Designing a minibinder for an actinomycete PAAR domain-containing protein

Target, a PAAR domain-containing protein from Actinomycetes: MGRNAARQGDRVSGQDTHTVMVPNPAGGEIPTPMPMPFSGAVVEGCPSVLIEGRPAAVVGSTVKNVPGHVAPYRFMMPPSNQGKVSGGSPTVTFGGKAAARDGDTVMTCNDGGPQPRGRITATCTVQIG

Starting binder: MTALEIAEKFLKEKGIKNLKFIKREDEAGYAVILLEDKDSGYFYIIAVDEDGEVIEQKIPIPQ

The structures and effects described here come from computer prediction rather than measurement, and real binding may differ.

Round 1. The starting binder, our first parent, receives I45->L + I55->Y. Its I45 grazes target P67 and V70, and its I55 rests against P67. Predicted affinity decreases sharply, and the variant cannot be placed reliably on the target. Tyrosine may be too bulky beside P67, but the two changes cannot be judged separately.

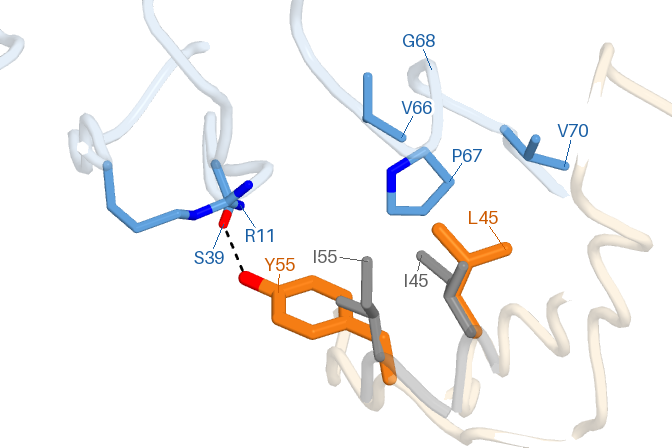
I45->L + I55->Y near target P67 and V70, with old side chains in gray, new ones in orange and target residues in blue. The close-ups each come from a single predicted structure, whose polar contacts are dashed; the description keeps to bonds found in a majority of the models.

Round 2. Next comes Y30->F + Q57->H, where binder Y30 touches target V66 and Q57 lies against target P37 and P67. The pair is disfavored by the calculation. Both new rings keep those partners, but binder V32 loses target P67. The changes may slightly disturb the fit around this proline without adding anything in return.

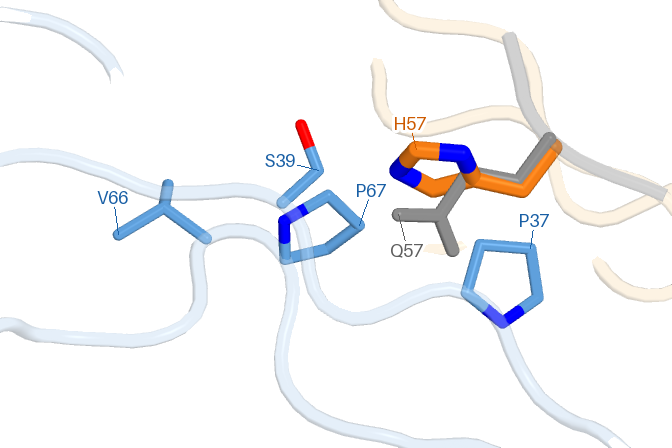
Q57->H beside target P37 and P67.

Round 3. In V32->I + A47->M + P62->V, the first two positions contact target P67, while the loop residue P62 meets target M34 and Y73. The variant is predicted to bind far more weakly, and its placement is uncertain. Enlarging two side chains at the same proline could cause crowding, although the loop change may also matter.

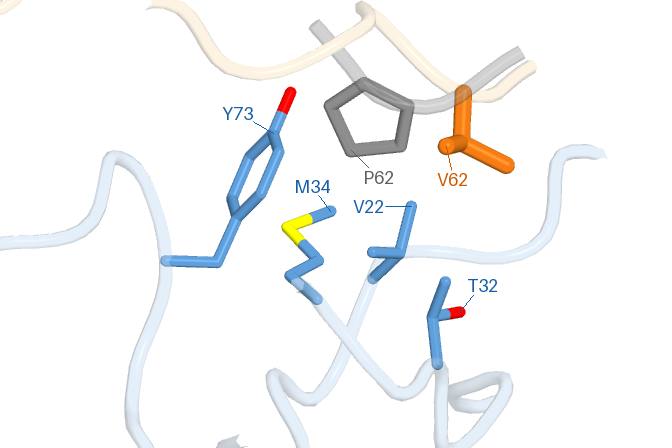
P62->V near target T32, M34 and Y73.

Round 4. The changes are L34->M + F43->A + I59->V. Binder L34 covers target A71 and P72, F43 also meets P72, and I59 touches target M34 and M36. The set is predicted to diminish binding greatly, and no trustworthy arrangement emerges. Shrinking positions 43 and 59 plausibly removes useful nonpolar surface.

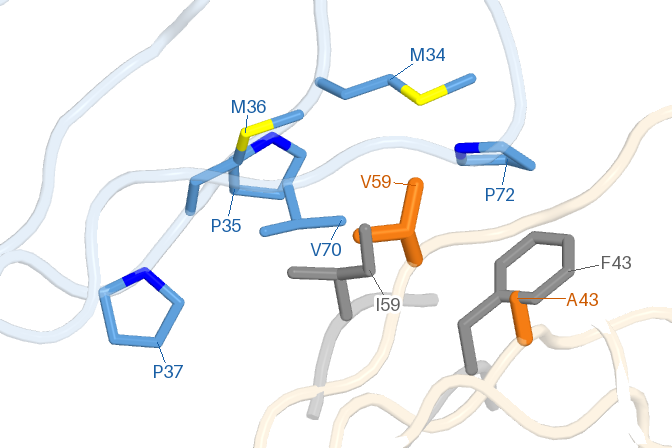
I59->V + F43->A near target M34, M36 and P72.

Round 5. V32->M alone alters a second-strand residue that touches target P67. Predicted affinity decreases. Methionine still reaches the proline, but binder E27, I55 and Q57 all lose it. The longer side chain seems to hold P67 away from its other partners.

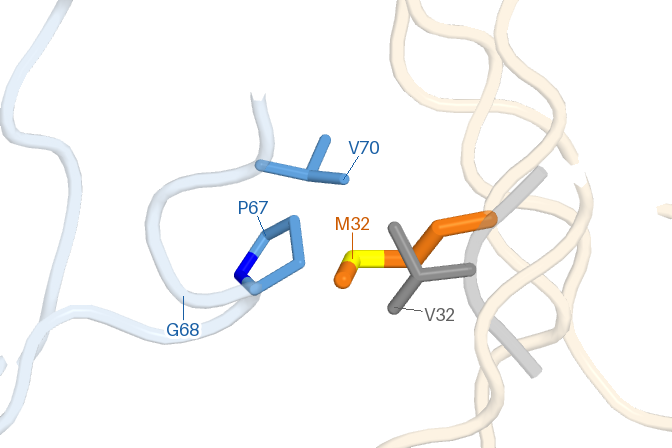
V32->M beside target P67, G68 and V70.

Round 6. F43->Y adds a hydroxyl to a third-strand ring that lies against target P72. This is favored by the calculation, and the variant becomes the parent. Tyrosine keeps P72 and also reaches target M34, while binder P62 trades target Y73 for T32. The gain may come from extending the ring's reach while preserving its shape, since no new hydrogen bond appears.

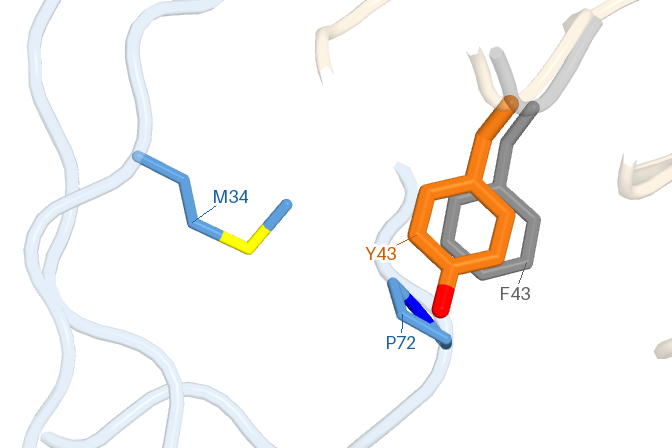
F43->Y with target M34 and P72.

Round 7. V32->F + Q57->Y replaces two binder residues that contact target P67, with Q57 also touching P37. Binding is predicted to be much weaker, and the model finds no dependable way to dock the variant. Two aromatic rings may be more than the space around P67 can hold.

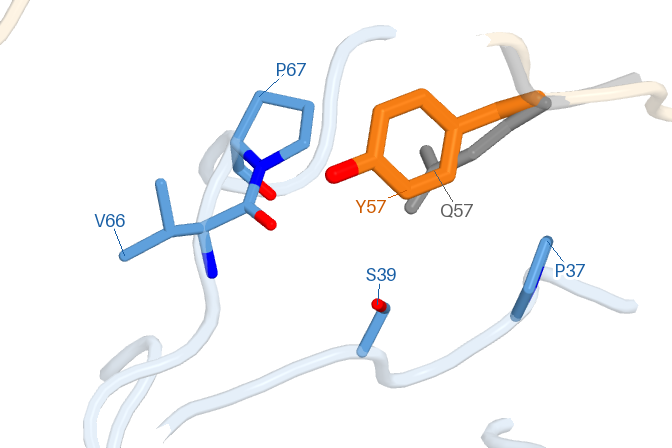
Q57->Y near target P37 and P67, with the variant superimposed on the parent's pose.

Round 8. Now take Y43->I + A47->L + K58->I. Binder Y43 spans target M34 and P72, A47 meets P67, and K58 only brushes P37. Predicted affinity decreases steeply. I43 touches target P72 and Y73 but not M34, L47 stays on P67, and I58 has no lasting partner. Binder Y30 gains P67, but I22, Q57 and P60 lose target P72, P67 and P35, respectively. Such scattered losses suggest that the whole binder sits differently.

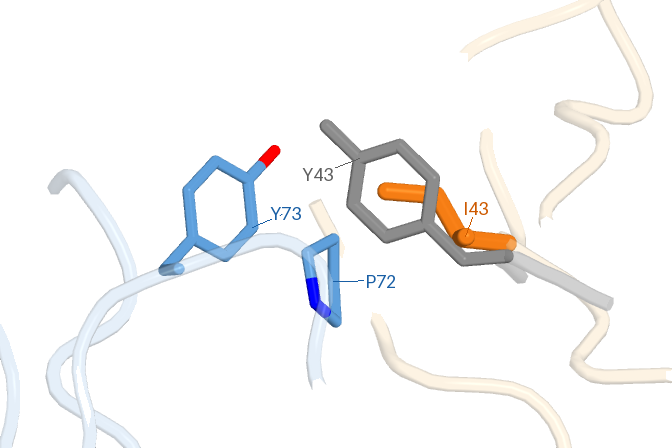
Y43->I beside target P72 and Y73, with the parent superimposed on the variant's pose.

Round 9. V32->Y + Y43->W enlarges the binder residues facing target P67 and the M34/P72 patch, respectively. The calculation strongly disfavors the pair. Y32 adds target V70 and a hydrogen bond to the G68 backbone, and W43 adds target Y73. However, binder E25 loses V70, and E27 loses both P67 and its own bond to G68. Tyrosine apparently displaces existing contacts, so its new ones need not be a net gain.

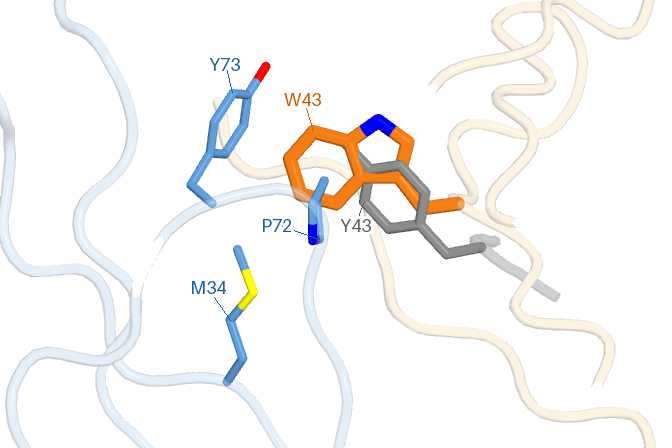
Y43->W among target M34, P72 and Y73.

Round 10. The set I22->Y + E25->L + L34->F acts along one target loop: binder I22 touches P72, E25 touches V70, and L34 spans V70 to P72. The variant is predicted to bind much more weakly and has no reliable pose. Crowding by phenylalanine is one possibility, but no single change can be blamed.

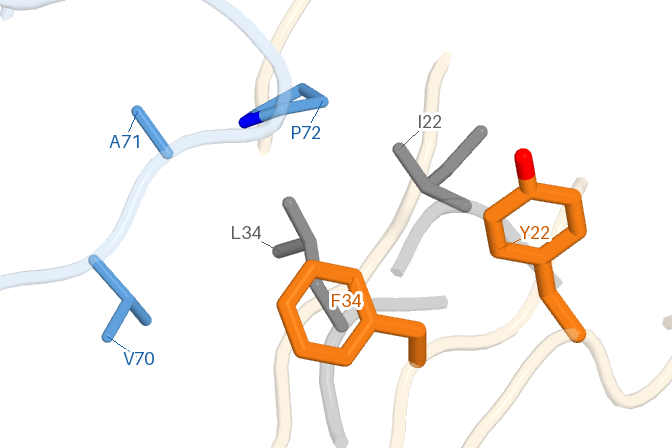
L34->F + I22->Y beside target V70, A71 and P72.

Round 11. In L34->V + D39->E + Q57->R, binder L34 again spans target V70 to P72, the loop residue D39 has no regular partner, and Q57 meets target P37 and P67. The combination is predicted to boost binding and becomes the parent. R57 still touches P67 and now forms hydrogen bonds to target N65 and the backbone of S39, V66 and P67. V34 retains only P72, and E39 stays unengaged. Elsewhere, binder E27 adds contact with target G68, Y30 moves from V66 to P67, V32 loses P67, and Y43 loses target M34. Arginine's long reach and hydrogen-bond donors suit exposed backbone carbonyls, making it a likely, though unproven, source of the gain.

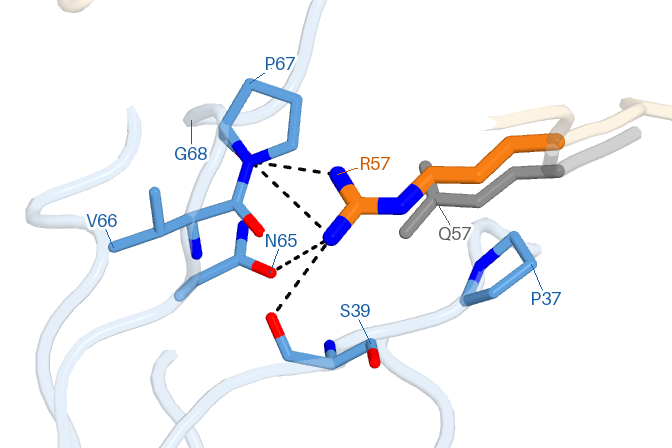
Q57->R with target S39, N65, V66 and P67.

Round 12. E27->K + A28->D alters neighboring residues. Binder E27 touches target P67 and G68 and hydrogen-bonds to the G68 backbone, while A28, in a loop, has no stable contact. Predicted affinity increases, and this variant takes over as parent. D28 assumes the P67 contact and the G68 bond, K27 lies along target G68 and V70, and binder A47 regains P67. Moving the carboxylate along by one position may suit the backbone better while freeing position 27 to cover V70.

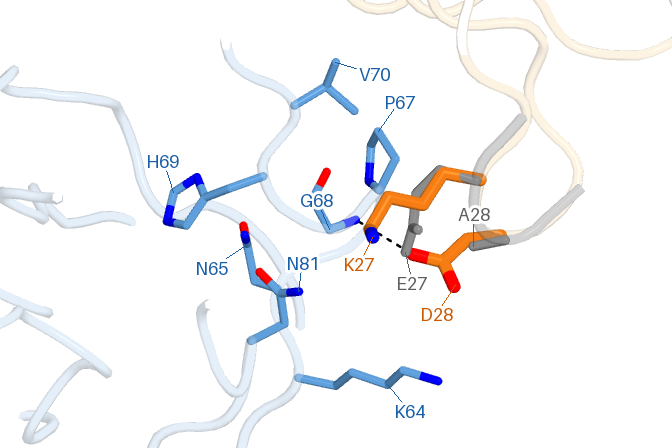
E27->K + A28->D beside target P67, G68 and V70.

Round 13. A47->R changes a small third-strand residue that touches target P67. The calculation heavily disfavors it. Arginine keeps P67, binder I45 gains target V70, and R57 adds a bond to the target P37 backbone. But K27 loses G68, and D28 loses both P67 and its G68 bond. As methionine and leucine here also belong to disfavored variants, space is probably tight.

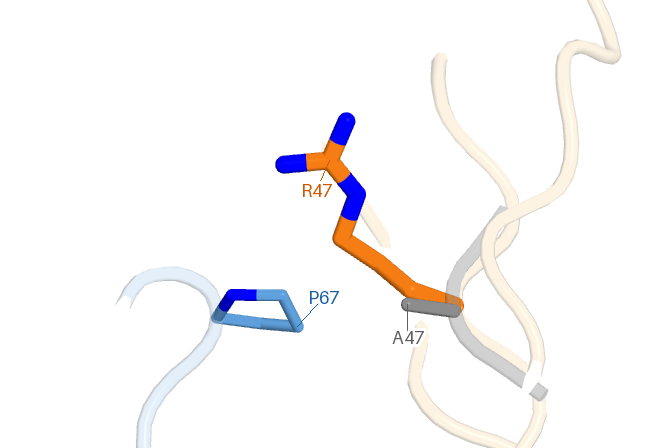
A47->R beside target P67.

Round 14. For V32->L + I55->S, binder V32 now touches target V70, and I55 only skims P67. Predicted affinity falls a long way. L32 reaches P67 as well as V70, binder V34 and I45 gain V70, and S55 has no consistent partner. Again K27 lets go of G68 and D28 loses its contacts. Extra bulk at 32 may shift the target loop, though serine could contribute.

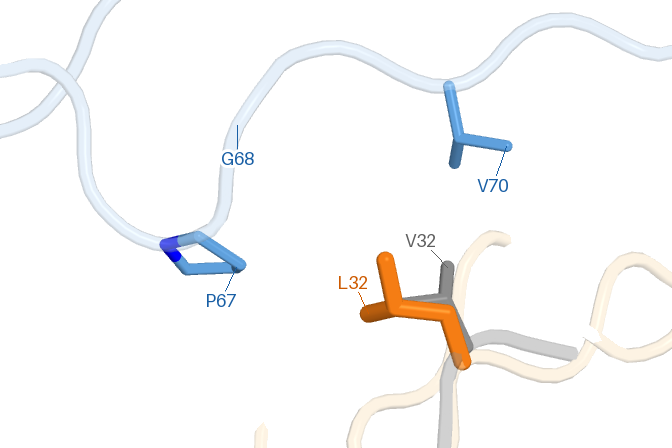
V32->L near target P67 and V70.

Round 15. Y30->G removes a second-strand ring that rests on target P67. This is predicted to diminish binding severely. Glycine makes no sustained contact, and although binder I45 gains target V70 and I55 gains P67, the same K27 and D28 contacts vanish. The ring probably supports the target loop, and glycine may also loosen the binder's strand.

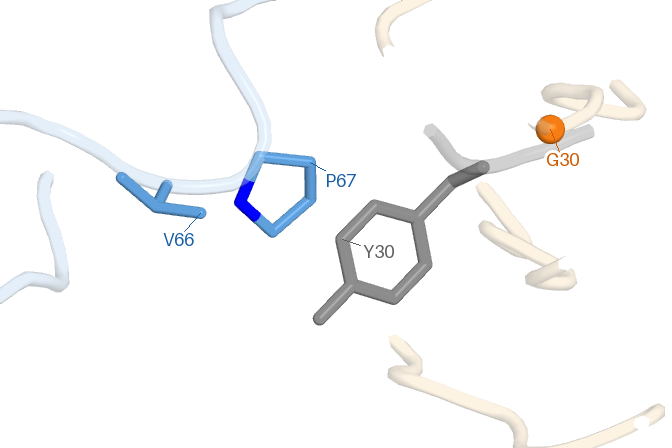
Y30->G near target V66 and P67.

Round 16. K23->R concerns a first-strand residue that hydrogen-bonds to the backbone of target A71 and touches P72. Predicted affinity is essentially unchanged, so the parent stays. Arginine keeps both interactions, while binder A47 loses target P67. Either long, basic side chain seems adequate here.

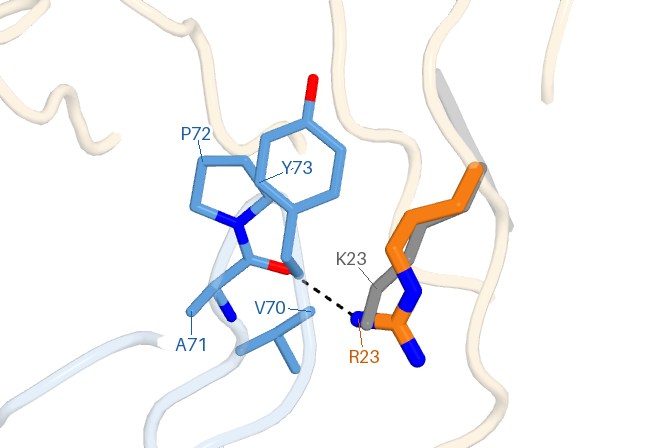
K23->R beside target A71 and P72.

Round 17. I22->W replaces another first-strand residue touching target P72. The variant is predicted to bind about as tightly as the parent, which is retained. Tryptophan keeps P72, bonds to its backbone and reaches target Y73. Binder Y43 also touches and hydrogen-bonds to Y73, and V32 regains target P67, but K23 loses P72 and P62 loses target T32. The gains and losses may simply cancel.

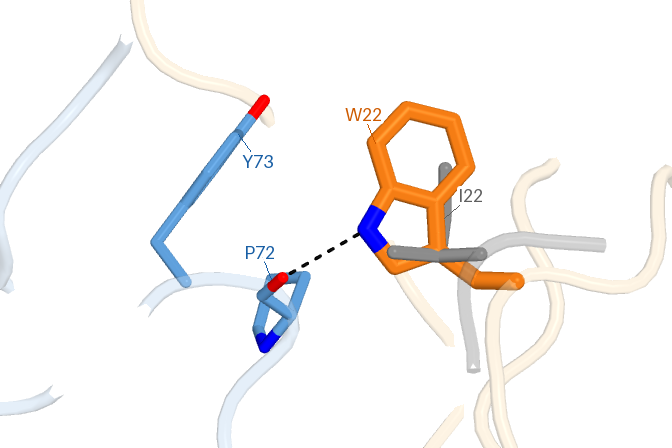
I22->W with target P72 and Y73.

The best design is the parent from round 12, which carries E27->K + A28->D + L34->V + D39->E + F43->Y + Q57->R. It is predicted to bind far more tightly than the starting binder, and its interface is modelled with confidence.

Final binder: MTALEIAEKFLKEKGIKNLKFIKREDKDGYAVIVLEDKESGYYYIIAVDEDGEVIERKIPIPQ

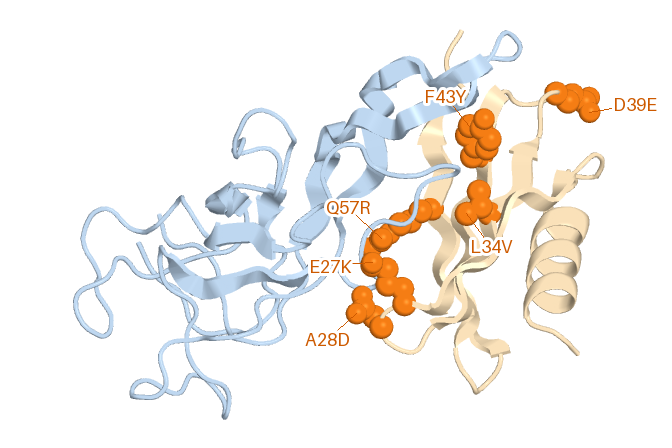
The final complex, with the target in pale blue, the binder in pale orange and side chains that differ from the start as orange spheres.

What does this target want? The predictions favor a binder that cradles the target loop from V66 to P72 and hydrogen-bonds to its exposed backbone. On the binder, that means arginine at 57 for target N65 and the nearby backbone, aspartate at 28 for G68 together with lysine at 27, and lysine or arginine at 23 for A71. Around target P67 and V70, they favor tyrosine at 30 and small residues at 32 and 47. Target P72 is covered by tyrosine at 43, valine at 34 and a hydrophobic residue at 22, where isoleucine and tryptophan do about equally well. Binder I59, P60 and P62 provide nonpolar cover for the target strand from T32 to M36, though none is tested alone.

The calculations argue against enlarging binder positions 32 or 47, removing the ring at 30 and, less certainly, replacing the tyrosine at 43. Above all, they disfavor changes that win a local contact while costing the binder its hold on target P67 and G68.